# Nanobody variants against an Oxalobacteraceae head decoration protein

Target, a head decoration protein from Oxalobacteraceae (possibly a single domain): MTDYTKAAARADASLRRKGGLVTLRRETQPDYDPGTGGPVPGTGGQADYIGTGVKLNYNQDDIDGTLIKQGDQQLLLSPLQRDGTKMPTPSTSDTVLIGAKAYTIADVINLEPTDVALLYTLQLRGV

Starting nanobody, numbered sequentially rather than by an antibody scheme: QVQLVESGGGLVQPGGSLRLSCVASGFTKSFIVMNWFRQAPGKEREFVAGVIVQFDVAYYADSVKGRFTVSRDDAKNTVYLQMNSLKPEDTGVYYCKRISISLPHILWGQGTQVTVSS

Folding the sequences together gives this model.
Amino acid sequence: MTDYTKAAARADASLRRKGGLVTLRRETQPDYDPGTGGPVPGTGGQADYIGTGVKLNYNQDDIDGTLIKQGDQQLLLSPLQRDGTKMPTPSTSDTVLIGAKAYTIADVINLEPTDVALLYTLQLRGV
Amino acid sequence: QVQLVESGGGLVQPGGSLRLSCVASGFTKSFIVMNWFRQAPGKEREFVAGVIVQFDVAYYADSVKGRFTVSRDDAKNTVYLQMNSLKPEDTGVYYCKRISISLPHILWGQGTQVTVSS
């Protein structure tokens, strides 16, 4: 148990040394109110989760034009936000912001040997 | 097509050592994590050790920490498991598992038998 928490911290430390700021942007839909047939006021919105990551290129041999397209990039994303709190598990509905560029997420692979995430890997596609 | 091939298993006395190899055959340069699992007779497959390759960050199950070491040779596409101070409870089939954003996302090897017996 403690070895996985320490491994997550070491992965975060490595990403802080080798990478840069990454924003995971999540749009949350408002709660539904069946009584009115519409959204619950004050629910939903946009949340930004600030973390650390490293972008990597796919090898040319991995690019098949369908599942992995030319220009797709890998993102190694820290399991921790910059403030040390947990980075929410990314989903394909989230947006990734790195610098001035936005990316959609084509796929997510989580490294969680237990309940503790050690690393998130994302397939990014430009908007 | 990418395959993982484990080798280095065998019969060893308690207290002995073995080094397992996991070689990625075929062409792949995008795997991110390599894990070792083992399966003892009558039990489920259990995590043993692993490494986040891009950062050389290793992690271990409590039962093997201090006795087993993961290392790698990128030029050979190989991850090693050095097993020292082996115990009868380390007996089982050892599998390597690649986790990668490239397809296939999860790939298992066929396994190598390790038997620790006097």
């Amino acid at each position: 148990m403690t070895d996985y928490t320490k491994a997550a911290a070491r992965a975060d430390a490595s990403l802080r040394r080798k990478g840069g700021l990454v924003t995971l942007r999540r749009e949350t839909q408002p709660d539904y109110d069946p009584g009115t047939g519409g959204p619950v006021p004050g629910t939903g919105g946009q949340a930004d989760y600030i973390g650390t990551g490293v972008k990597l290129n796919y090898n040319q041999d991995d690019i098949d034009g369908t599942l992995i397209k030319q220009g797709d990039q890998q993102l190694l994303l820290s399991p921790l936000q910059r403030d040390g709190t947990k980075m929410p598990t990314p989903s394909t509905s989230d947006t990734v912001l790195i610098g001035a560029k936005a990316y959609t997420i084509a796929d997510v692979i989580n490294l969680e040997p237990t309940d503790v995430a050690l690393l998130y890997t994302l397939q990014l596609r430009g908007v | 097509q990418v395959q993982l091939v484990e080798s280095g298993g065998g019969l060893v006395q308690p207290g002995g050592s073995l080094r397992l190899s996991c070689v990625a055959s075929g062409f792949t340069k995008s795997f991110i994590v390599m894990n070792w699992f083992r399966q003892a007779p009558g039990k489920e497959r259990e995590f043993v050790a692993g490494v986040i390759v891009q950062f050389d960050v290793a992690y271990y199950a409590d039962s093997v920490k201090g006795r087993f070491t993961v290392s790698r040779d990128d030029a050979k596409n190989t991850v090693y498991l050095q097993m020292n101070s082996l115990k009868p409870e380390d007996t089982g089939v050892y599998y390597c598992k690649r986790i990668s954003i490239s397809l296939p996302h999860i790939l298992w090897g066929q396994g190598t038998q390790v038997t620790v017996s006097s």

All structures and outcomes here were computed, not measured, and real binding may differ.

## 1. V57E

Carrying V57E in CDR2, the binder was predicted to bind worse than the incumbent, at this point the starting design. The valine had packed against A7 and R10 on a target helix. Glutamate might have paired with that arginine, but the variant could not be placed reliably on the target. The site probably valued a nonpolar surface over a complementary charge.

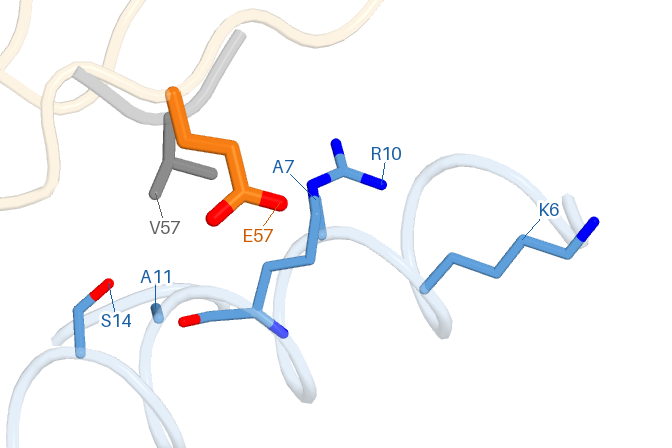
V57E overlaid on the earlier pose near target A7 and R10, with the old side chain gray, the new one orange and target residues blue. Throughout, dashed lines are the polar contacts of just the one model drawn; the text counts only contacts that most of the models share.

## 2. Y59F and L103I

The predicted consequence of Y59F in CDR2 with L103I in CDR3 was weakened binding. Binder Y59 had touched target Y4, A7, P113 and L118. Without the hydroxyl, the ring kept A7 and L118 and picked up L111, but left Y4 and P113. I103 met target L67 as leucine had.

Binder V57 also lost target A7, while binder I99 reached target L111 and binder D62 hydrogen-bonded to the target D3 backbone. The shifted ring was a plausible cause of the decline, though neither replacement was tested alone.

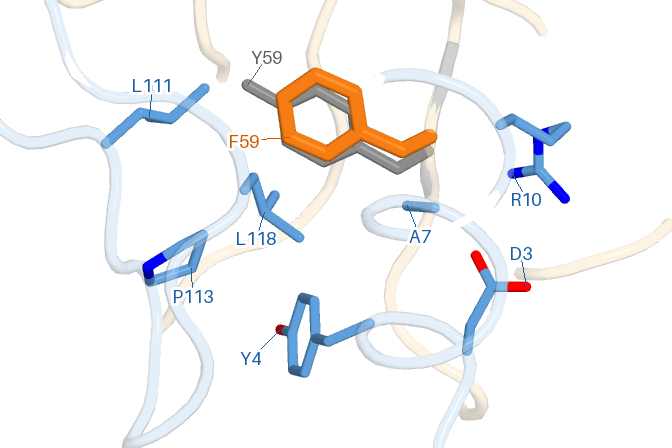
Y59F among target Y4, A7, L111, P113 and L118.

## 3. F55N

For binding to the target, F55N in CDR2 was predicted to be very harmful. The phenylalanine had rested against target S14, L15, K18 and L76, and with asparagine no dependable complex emerged. A small polar amide presumably could not cover the two leucines as the ring had.

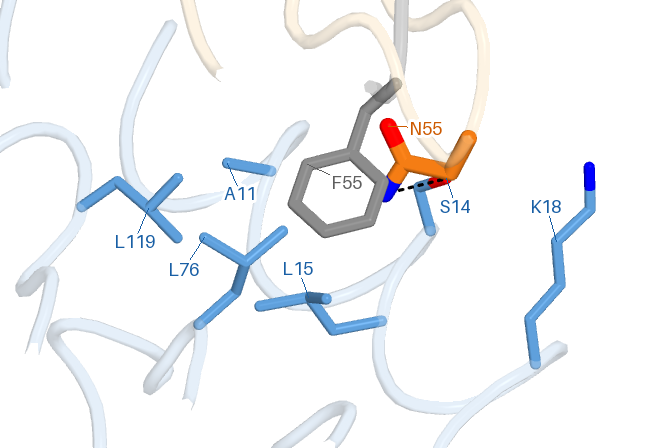
F55N beside target S14, L15, K18 and L76.

## 4. F55D and S102T

The predicted affinity of the F55D and S102T variant decreased sharply, and its position on the target was uncertain. Aspartate put a charge where the ring had met leucines, apparently with no rescue from target K18. In CDR3, threonine added a methyl group to a serine that had hydrogen-bonded to target D62. Given variant 3, losing the ring could have sufficed, so little was learned about threonine.

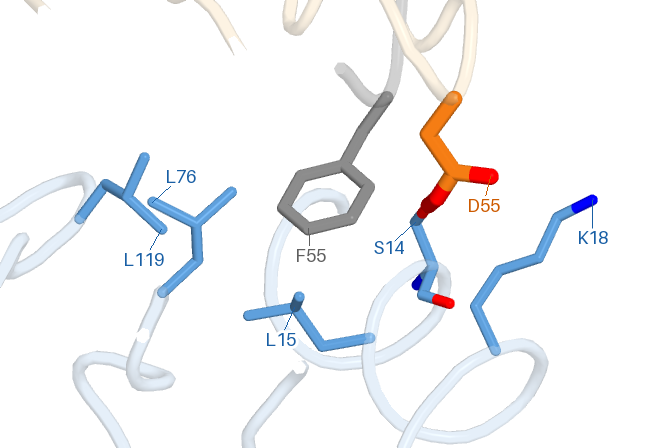
F55D with target S14, L15, K18 and L76.

## 5. V57P and L103N

With V57P and L103N, the binder was expected to grip the target worse. The original side chains had made nonpolar contacts, V57 with target A7 and R10, and L103 with target L67. The variant gave no trustworthy structure to compare. Proline may have distorted CDR2, and asparagine was a poor chemical match for a leucine, but their effects could not be separated.

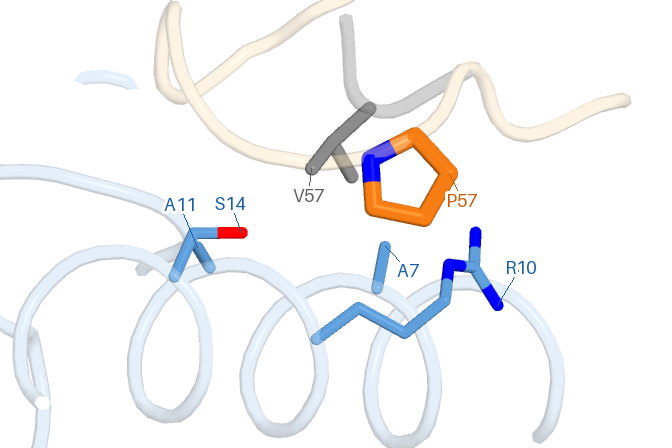
V57P superimposed on the earlier pose, next to target A7 and R10.

## 6. F55H and I101L

The F55H and I101L mutant was predicted to bind much less avidly than the incumbent, and it had no convincing binding mode. Histidine kept a ring at 55, though a smaller and more polar one. Leucine moved the branch point of a CDR3 side chain that had fitted against target Y58, Q74, T121, L122 and Q123. Either replacement could have disrupted a broad patch of packing.

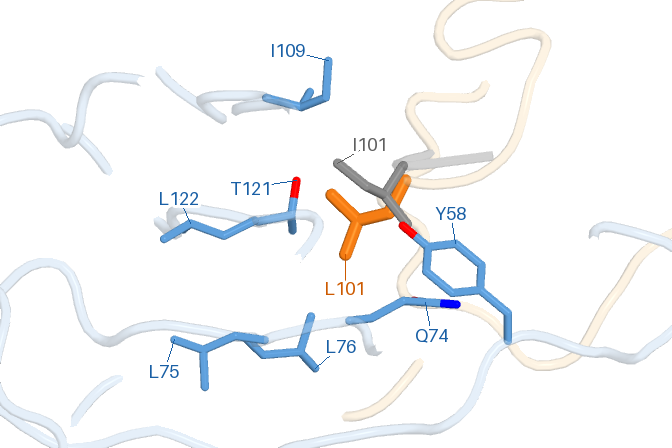
I101L laid onto the earlier pose, with target Y58, Q74, T121 and L122.

## 7. F55Y

Carrying F55Y, the binder was predicted to bind far worse than the incumbent. One added hydroxyl was enough to leave the complex unresolved. Aromaticity alone therefore seemed insufficient: the space by target L15 and L76 probably had no room or hydrogen-bond partner for a polar tip. Every replacement tried here was more polar than phenylalanine, and every variant containing one fared much worse.

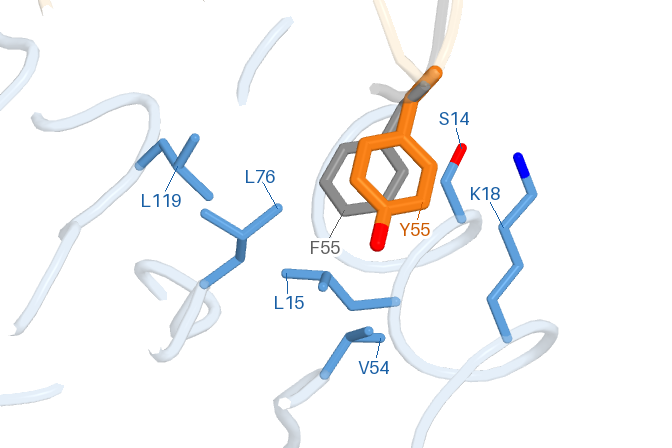
F55Y overlaid on the earlier pose among target S14, L15, K18 and L76.

## 8. H105G

The modelled consequence of H105G in CDR3 was weakened binding. Histidine had hydrogen-bonded to target D107 and lain against I109 on the same strand. Glycine had no side chain for either job and may also have loosened the loop. The model could not settle on how this variant bound.

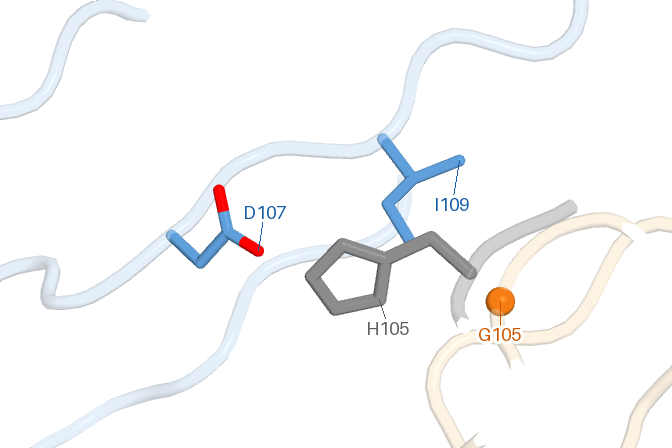
H105G beside target D107 and I109.

## 9. S102K

For predicted binding, S102K was harmful. The serine's hydrogen bond to target D62 gave way to a salt bridge and packing with the same residue, which looked favorable and did not explain the decline. The cost of ordering a long side chain and partly removing its charge from water may have exceeded the gain.

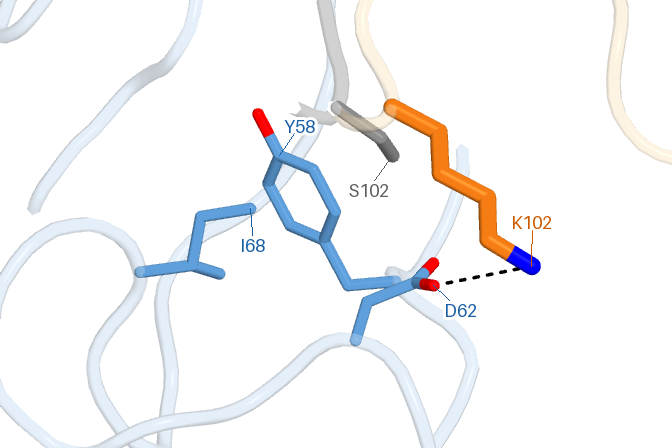
S102K near target Y58, D62 and I68.

## 10. V57Q

The V57Q variant's computed affinity decreased steeply, and no reliable arrangement replaced the valine's packing on target A7 and R10. Since glutamine is neutral, charge was unlikely to be the whole problem in variant 1. Both replacements put a flexible, polar-ended side chain where a branched hydrocarbon had met the helix.

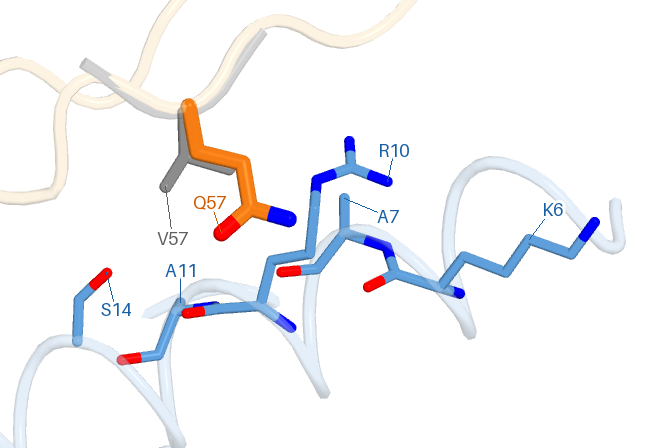
V57Q placed on the earlier pose, with target A7, R10 and A11.

## 11. V33A

With V33A in CDR1, the binder was predicted to grip the target better, and this variant became the incumbent. Alanine still touched target L111, as valine had, and neighboring binder I32 gained contact with target I109. Trimming the side chain probably let CDR1 settle more snugly against this hydrophobic strand.

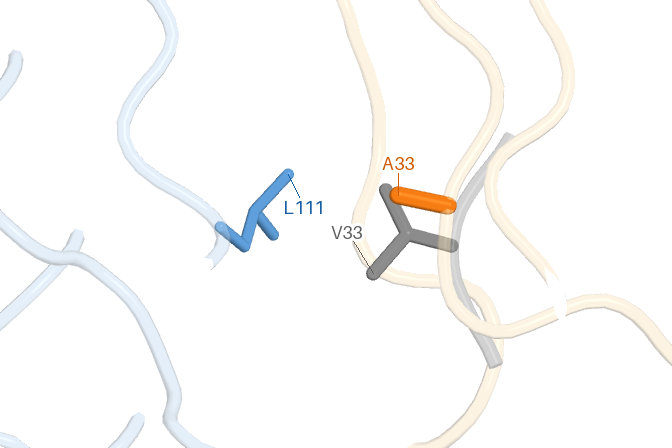
V33A facing target L111.

## 12. A33F

The A33F mutant was expected to bind less avidly than the incumbent. The ring met target L119 instead of L111. Although binder F55 picked up contact with target L76, binder I32 lost I109, I52 lost L111 and V57 lost A7. The bulk apparently pushed neighboring residues off the target, in keeping with a tight space at 33. Alanine stayed.

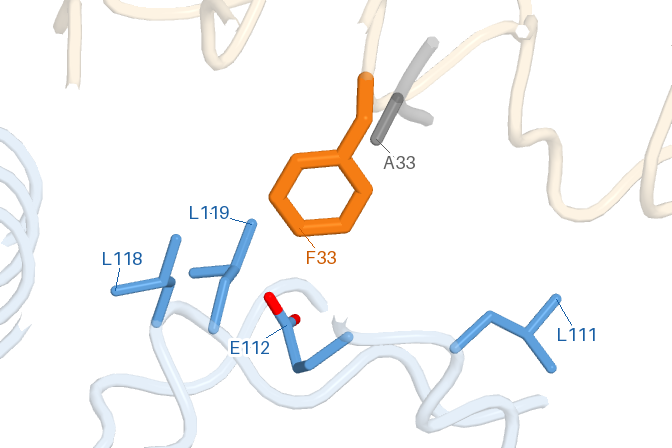
A33F with target L111, L118 and L119.

## 13. A58T and S102I

Carrying A58T and S102I, the binder was predicted to bind better than the incumbent, and both replacements were kept. In CDR2, binder T58 made the same backbone hydrogen bond to target R10 as alanine had. I102 gave up the serine's hydrogen bond but packed against target Y58, D62 and I68.

Nonpolar coverage of this patch may have been worth more than a polar link to the aspartate, which would also fit the lysine result. A contribution from T58 could not be excluded.

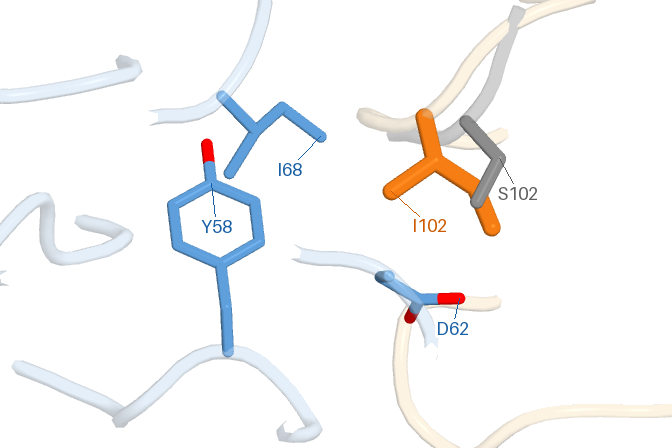
S102I among target Y58, D62 and I68.

## 14. K29Q

The predicted consequence of K29Q in CDR1 was essentially preserved binding. Lysine had only grazed target N59, and glutamine brushed N59 and D62 just as lightly. The charge at this peripheral position seemed to matter little, and the incumbent kept K29.

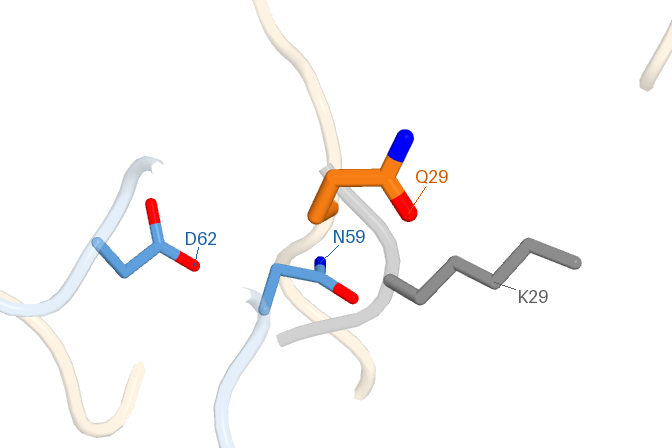
K29Q near target N59 and D62.

## 15. S100G and H105G

For binding to the target, S100G with H105G was computed to be harmful. Position 100 in CDR3 only skimmed target I109 before and after. G105 lost the hydrogen bond to target D107 and retained just a faint contact with I109.

Binder S30 gained a hydrogen bond to target N59, but binder I32, I52 and I101 lost packing on target I109, L118 and T121, respectively. Together with variant 8, this suggested that H105 helped hold CDR3 in place. The effect of S100G remained unknown.

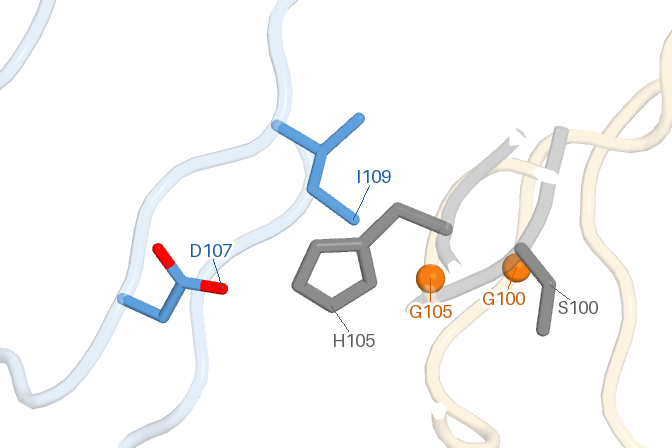
H105G and S100G alongside target D107 and I109.

## 16. L103R

The L103R variant's predicted affinity increased, making it the incumbent. Arginine retained the leucine's packing on target L67 and added a salt bridge to target D107. Its hydrocarbon stem probably stood in for leucine while its charged end reached a new partner, a combination that neither isoleucine nor asparagine could offer.

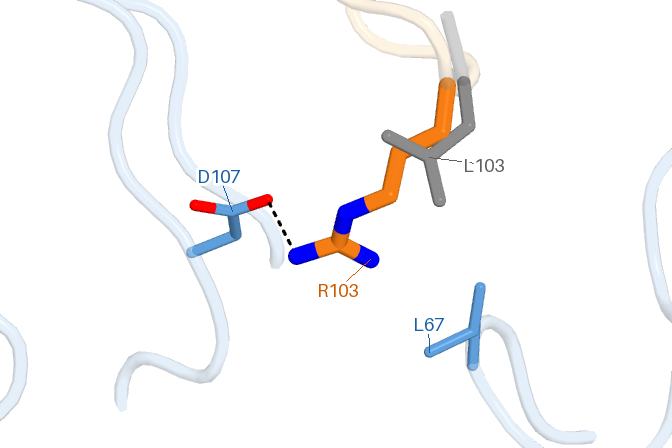
L103R with target L67 and D107.

## 17. V57I and I106V

With V57I and I106V, the binder was expected to grip the target better, and both were carried forward. I57 kept target A7 and R10 and extended to A11. Position 106 in CDR3 made no consistent target contact in either form. The gain came even though binder I52 lost target L118 and L119, and binder I102 lost target Y58.

Isoleucine preserved valine's nonpolar, β-branched shape while covering more helix, so it was the likelier contributor. An indirect effect of V106 remained possible.

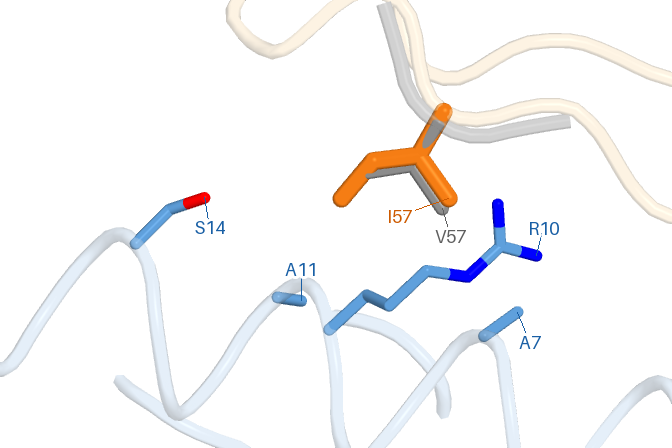
V57I beside target A7, R10 and A11.

## The resulting design

Variant 17 was the best overall, combining V33A, V57I, A58T, S102I, L103R and I106V. It was predicted to bind far better than the starting design, with a confidently modelled interface.

Final sequence: QVQLVESGGGLVQPGGSLRLSCVASGFTKSFIAMNWFRQAPGKEREFVAGVIVQFDITYYADSVKGRFTVSRDDAKNTVYLQMNSLKPEDTGVYYCKRISIIRPHVLWGQGTQVTVSS

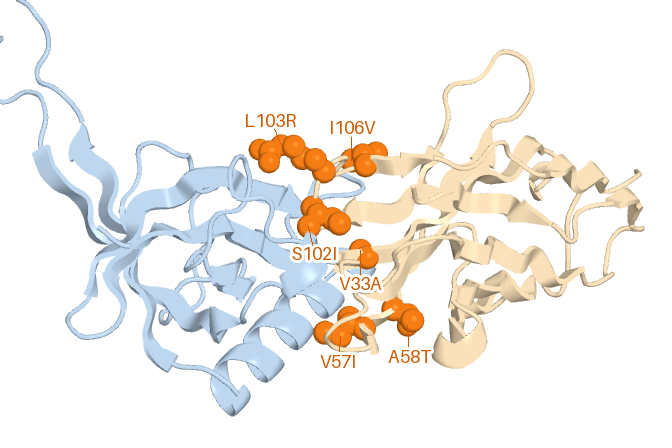
The whole final complex, with the target pale blue, the binder pale orange and side chains that differ from the start as orange spheres.

## What this target wants from a binder

The predictions favored closely fitted nonpolar side chains against the target's N-terminal helix and hydrophobic strands. The strongest case was for phenylalanine at binder position 55, which finished against target S14, L15 and L119. They also favored a branched aliphatic residue at 57, over target A7, R10 and A11, and a small one at 33, facing target L111. Binder Y59, spanning target Y4, A7, P113 and L118, looked worth retaining, though it was changed only as part of a pair.

In CDR3, the predictions favored R103 and H105, which shared target D107 while packing on L67 and I109, respectively. On evidence from paired replacements only, they also favored I101 against target Y58, Q74 and T121, and I102 against target D62 and I68.

Several other contacts supported the final model but were never probed. Binder I32, I52 and I99 packed on the strand carrying target I109 and L111. In the framework, F47 met target Y4, P113 and T114, while Y60 and K65 held target D3 through a backbone hydrogen bond and a salt bridge.

The predictions argued against polar side chains at 55 and 57, a large ring at 33, lysine at 102 and glycine at 105. A nearby opposite charge was not reason enough to add a charged residue: the one that helped, R103, gained its salt bridge while keeping the nonpolar contact already there.